# Minibinder variants against large ribosomal subunit protein uL6

Target, uL6 from Pelotomaculum thermopropionicum: MSRIGRQPITVPAGVEVEIDGSTVKVKGPKGQLVKEMHRDMIIKYEDGRLIVERPANDKLHKSLHGLTRTLLNNMVVGVTAGFQKNLELVGVGYRASKQGNKLVLAVGYSHPVEIEPEAGLEIEVPAPTKISIKGVDKEKVGALAAAIRAVRQPEPYKGKGIKYEGEKIRRKVGKAGGKGKK

Starting binder: DEPSDEEVERRVEMILLIIFEEGEEGGYEGLSEAEAESMRMLRENGASRRFRRMVRRTFRRAKRRIRERGIEAPTRFAFVFYDSFMEVEAEEEQ

Every structure and binding outcome here comes from prediction, and nothing has been measured.

## Round 1: D5E+Y82S

D5E+Y82S scores far below the starting binder, which remains the parent sequence. In the parent, Asp5 on helix 1 forms a salt bridge with target Lys59. Binder Tyr82, on helix 4, lies against target His38, Leu60 and Leu64 and hydrogen-bonds to Asp40 and the Leu60 backbone. The variant has no reliable bound model. Losing the large ring is a plausible cause, but this round cannot separate the swaps.

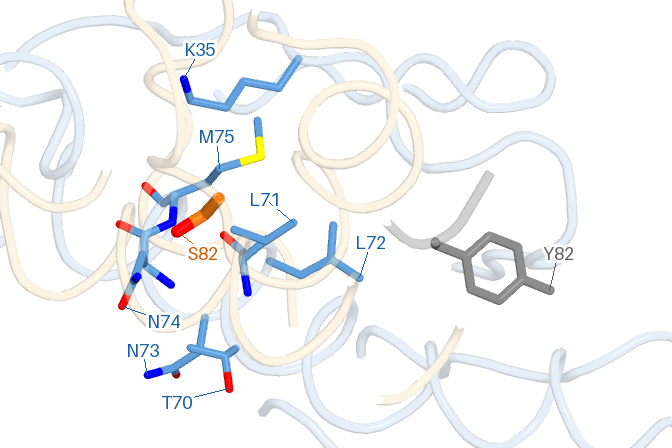
Y82S is overlaid on the parent's pose, with the old side chain gray, the new one orange and target residues, including Thr70 and Leu71, blue. The close-ups each come from a single predicted structure, whose polar contacts are dashed; the description keeps to bonds found in a majority of the models.

## Round 2: Y82W

With Y82W, the modelled interaction gets much weaker, and the swap is dropped. The variant cannot be placed on the target with confidence. Tryptophan is still aromatic, but its double ring may be too bulky for the space among target His38, Leu60 and Leu64.

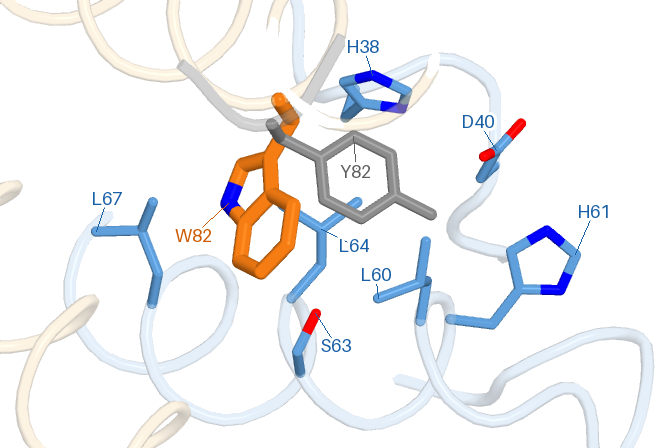
Y82W is laid onto the parent's pose beside target His38, Leu60 and Leu64.

## Round 3: Y82D

Y82D is predicted to be strongly deleterious, so the parent sequence stands. Again no dependable complex emerges. Aspartate removes the ring and would put a negative charge near the target's leucines and Asp40, both likely to be costly.

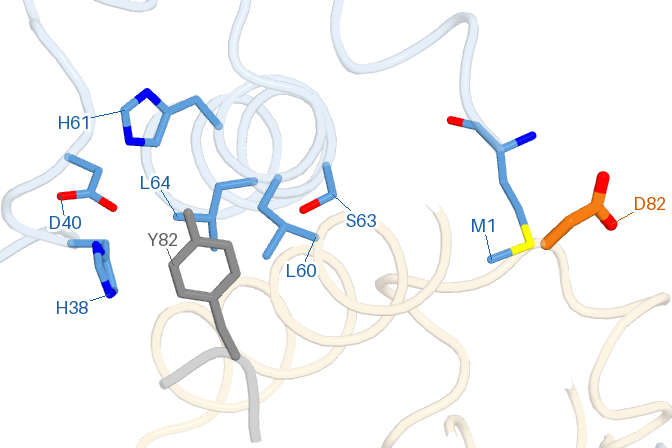
Y82D is superimposed on the parent's pose near target Asp40, Leu60 and Leu64.

## Round 4: L17Q+R40V

The L17Q+R40V variant is predicted to bind far more weakly and is set aside. In the parent, Leu17 on helix 1 touches target Leu67, while binder Arg40 on helix 2 has no consistent target partner. The variant's placement is uncertain. A polar glutamine at a hydrophobic contact is the likelier problem, though valine could also destabilize helix 2.

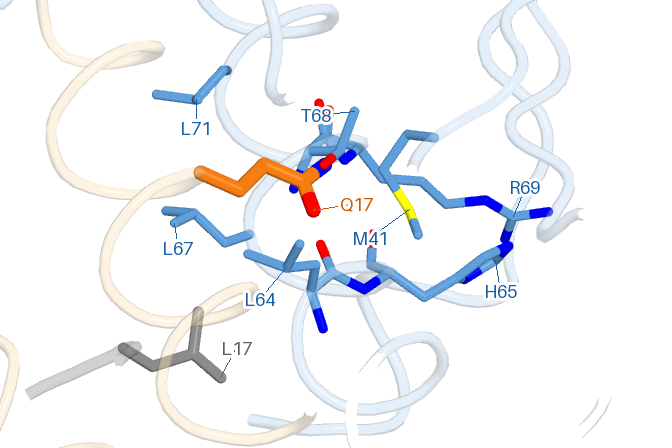
L17Q is overlaid on the parent's pose, with target Leu64, Leu67 and Leu71.

## Round 5: M86V

M86V scores far below the parent sequence and is not kept. Binder Met86, on helix 4, rests against target Leu60, and the valine variant yields no trustworthy bound arrangement. A short, branched side chain may fail to reach that leucine, and it generally suits a helix less well.

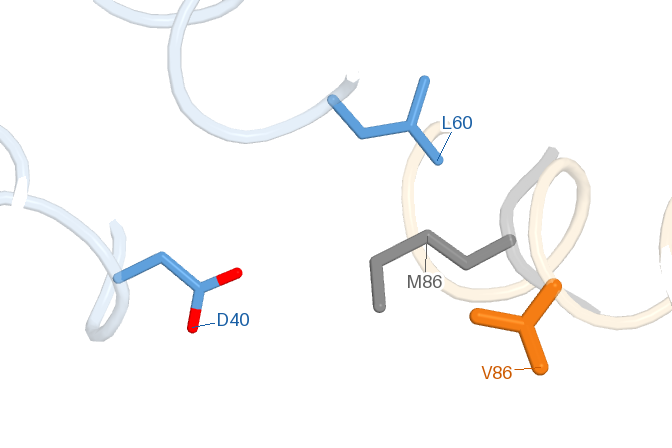
M86V is laid onto the parent's pose near target Asp40 and Leu60.

## Round 6: Y82F

The modelled interaction gets stronger with Y82F, which enters the parent sequence. Binder Phe82 keeps the contacts with target His38, Leu60 and Leu64 and adds His61, while giving up tyrosine's hydrogen bonds. Elsewhere, binder Arg76 meets target Glu36, and binder Glu29 loses its hydrogen bond to target Gln153. The site appears to value the six-membered ring, which may settle better without a hydroxyl.

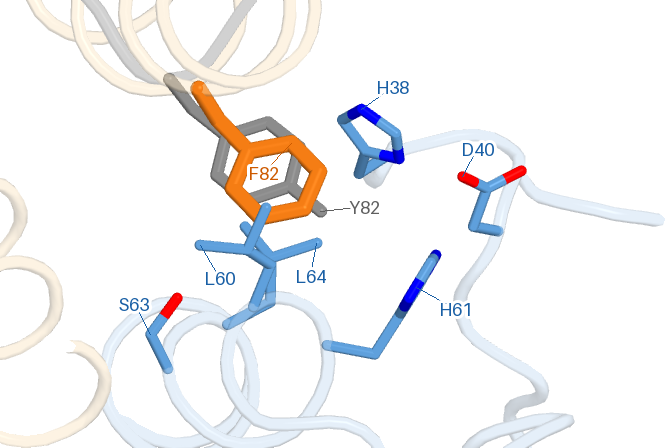
Y82F is shown among target His38, Asp40, Leu60, His61 and Leu64.

## Round 7: E13L

E13L is predicted to be beneficial and is carried forward. On binder helix 1, Glu13 touches only target Ser63, whereas Leu13 also covers Gly66 and Leu67. Glycine leaves an open patch on the target helix that a nonpolar side chain plausibly fills better than a charged one. Binder Leu16 and Leu17 gain contacts with target Leu67 and Thr70, respectively, although binder Phe20 leaves target Leu67 and binder Arg76 leaves target Glu36.

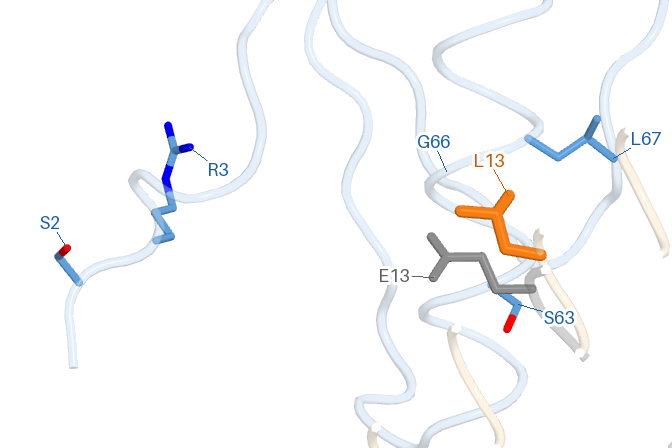
E13L appears beside target Ser63, Gly66 and Leu67.

## Round 8: L13Y

With L13Y, the design is predicted to bind more weakly, so Leu13 stays. Tyrosine still meets target Ser63 and Gly66 but misses Leu67, and binder Leu17 parts from target Thr70. The larger, rigid ring probably fits this patch less closely than leucine does.

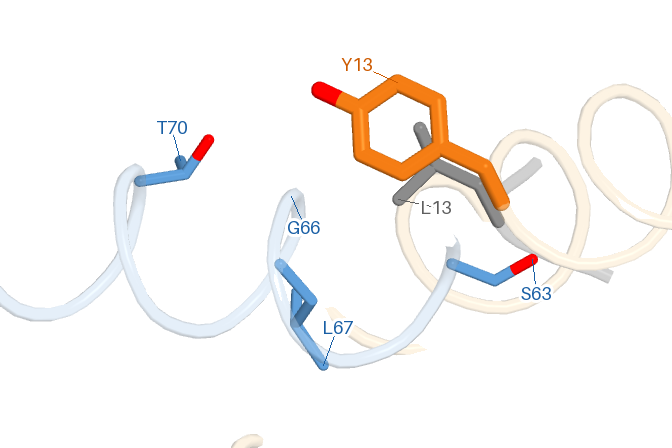
L13Y is shown with target Ser63, Gly66, Leu67 and Thr70.

## Round 9: F82Y

F82Y scores below the parent sequence, which keeps Phe82. Tyrosine restores the hydrogen bond to the target's Leu60 backbone, but neither it nor binder Met86 now touches target His61. This agrees with round 6 and suggests that close packing matters more here than the polar bond.

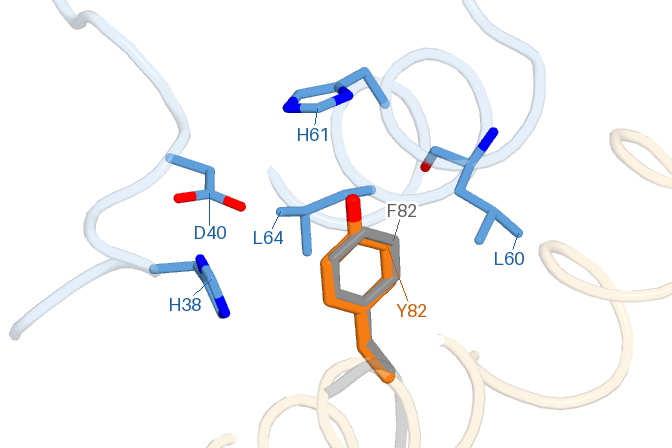
F82Y is drawn among target His38, Leu60, His61 and Leu64.

## Round 10: D5E

On its own, D5E is predicted to be deleterious, and Asp5 is retained. Glutamate still touches target Lys59 but loses the salt bridge, and binder Glu9 loses contact with the same lysine. Since the charge is unchanged, the extra length probably misplaces the carboxylate. The drop is smaller than in round 1, consistent with Y82S contributing there, though the parents differ.

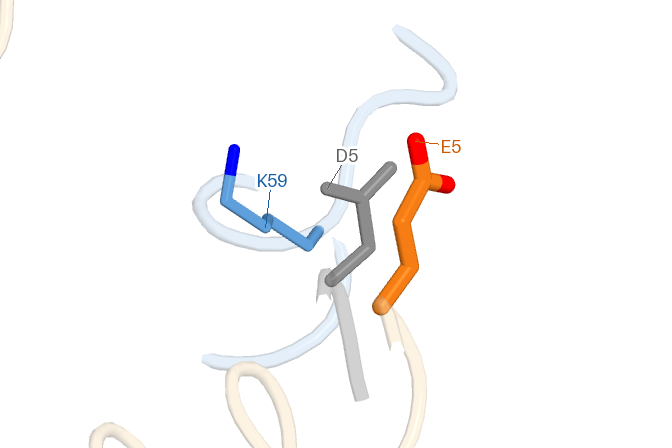
D5E is shown next to target Lys59.

## Round 11: F20L

The F20L variant is predicted to bind more tightly and becomes the parent sequence. On binder helix 1, Phe20 contacts target Leu71 and Glu139, while Leu20 keeps only Leu71. Binder Glu25 gains a salt bridge to target Lys85, and binder Asp83 loses its packing against target His38. A smaller side chain may let the helix seat better, but the contacts alone do not clearly explain the gain.

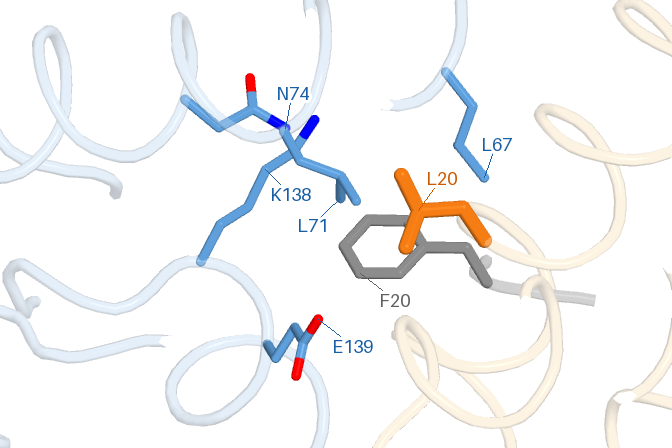
F20L appears with target Leu67, Leu71 and Glu139.

## Round 12: E25F

E25F is predicted to be roughly neutral, and the parent keeps Glu25. That helix 1 glutamate forms a salt bridge with target Lys85 and a backbone hydrogen bond to target Tyr164. Phenylalanine loses both but still lies against Tyr164, while binder Leu13 loses target Leu67. Aromatic packing may offset the losses, or these polar contacts may contribute little.

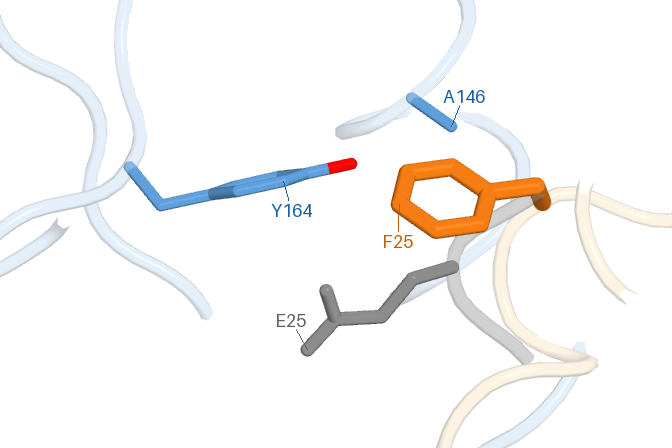
E25F is shown near target Ala146 and Tyr164, with the parent laid onto the variant's pose.

## Round 13: E9S+A73S

Together, E9S+A73S score above the parent sequence, and both are adopted. Binder Glu9, on helix 1, contacts target Lys59, Lys62 and Ser63; Ser9 concentrates on Lys59 and hydrogen-bonds to its backbone. In the binder loop before helix 4, Ala73 only grazes target Glu139, whereas Ser73 hydrogen-bonds to it. Binder Leu20 also gains target Leu67, while the binder's Val12 and Glu24 lose target Leu60 and Ala143, respectively. Either new hydroxyl could help, but neither swap is tested alone.

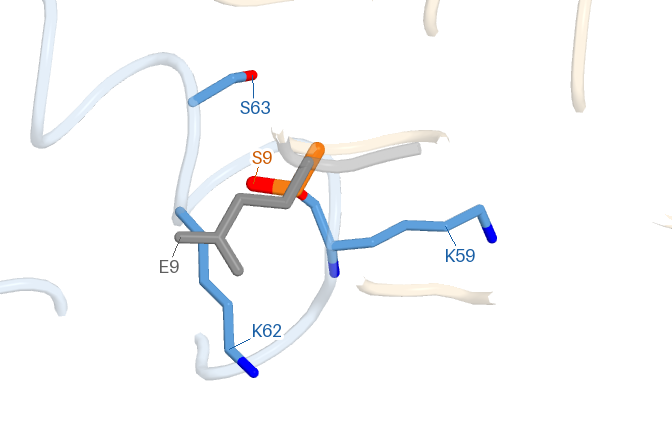
E9S is drawn beside target Lys59, Lys62 and Ser63.

## Round 14: V8Y

V8Y leaves the modelled interaction about as strong as before and is not adopted. Either side chain on helix 1 leans on target Lys59. That lysine gains a salt bridge with binder Asp5 and loses one with binder Glu89. Likewise, binder Val12 regains target Leu60 as binder Met86 loses target His61. These exchanges seem to cancel.

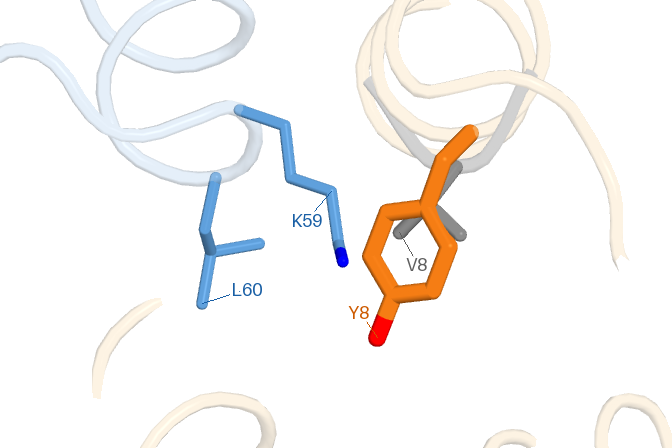
V8Y is shown with target Lys59 and Leu60.

## Round 15: F85N

F85N makes the modelled interaction much weaker, so Phe85 remains. This helix 4 ring sits against target Leu60, and with asparagine there is no convincing model of the complex. A small polar amide probably cannot replace the hydrophobic cover over that leucine.

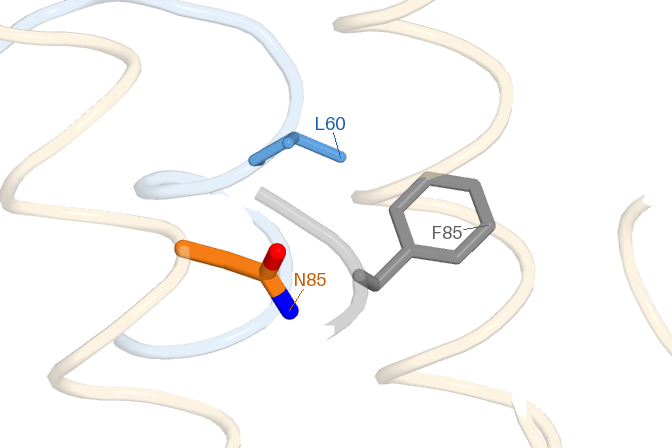
F85N is overlaid on the parent's pose beside target Leu60.

## Final design: E9S+E13L+F20L+A73S+Y82F

The round 13 design ranks highest in the series. It scores far above the starting binder, and its interface is predicted with confidence.

Final binder: DEPSDEEVSRRVLMILLIILEEGEEGGYEGLSEAEAESMRMLRENGASRRFRRMVRRTFRRAKRRIRERGIESPTRFAFVFFDSFMEVEAEEEQ

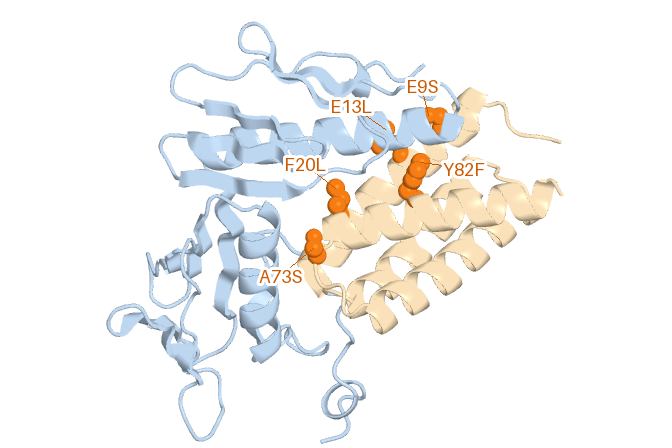
The whole final complex shows the target in pale blue and the binder in pale orange, with side chains that differ from the start as orange spheres.

## What the predictions favor

The predictions favor a hydrophobic face, built from binder helices 1 and 4, over the target's Leu60, Leu64, Leu67 and Leu71. On helix 4, position 82 does best with phenylalanine, while Phe85 and Met86 supply nonpolar bulk around target Leu60. Binder Phe79 also makes broad contact, but is never varied. On helix 1, leucine is preferred at positions 13 and 20. Binder Leu17 looks worth keeping, although it is changed only in a pair.

Around this core, the models favor short polar side chains: aspartate over glutamate at binder position 5, near target Lys59, and the serine pair at 9 and 73, which hydrogen-bond to target Lys59 and Glu139. Binder positions 8 and 25 each accept an aromatic residue with little predicted change.

The predictions argue against tryptophan or aspartate at binder position 82, valine at 86 and asparagine at 85, all large losses around target Leu60. Less severely, they disfavor glutamate or tyrosine at 13, phenylalanine at 20, and tyrosine at 82 despite its hydrogen bonding.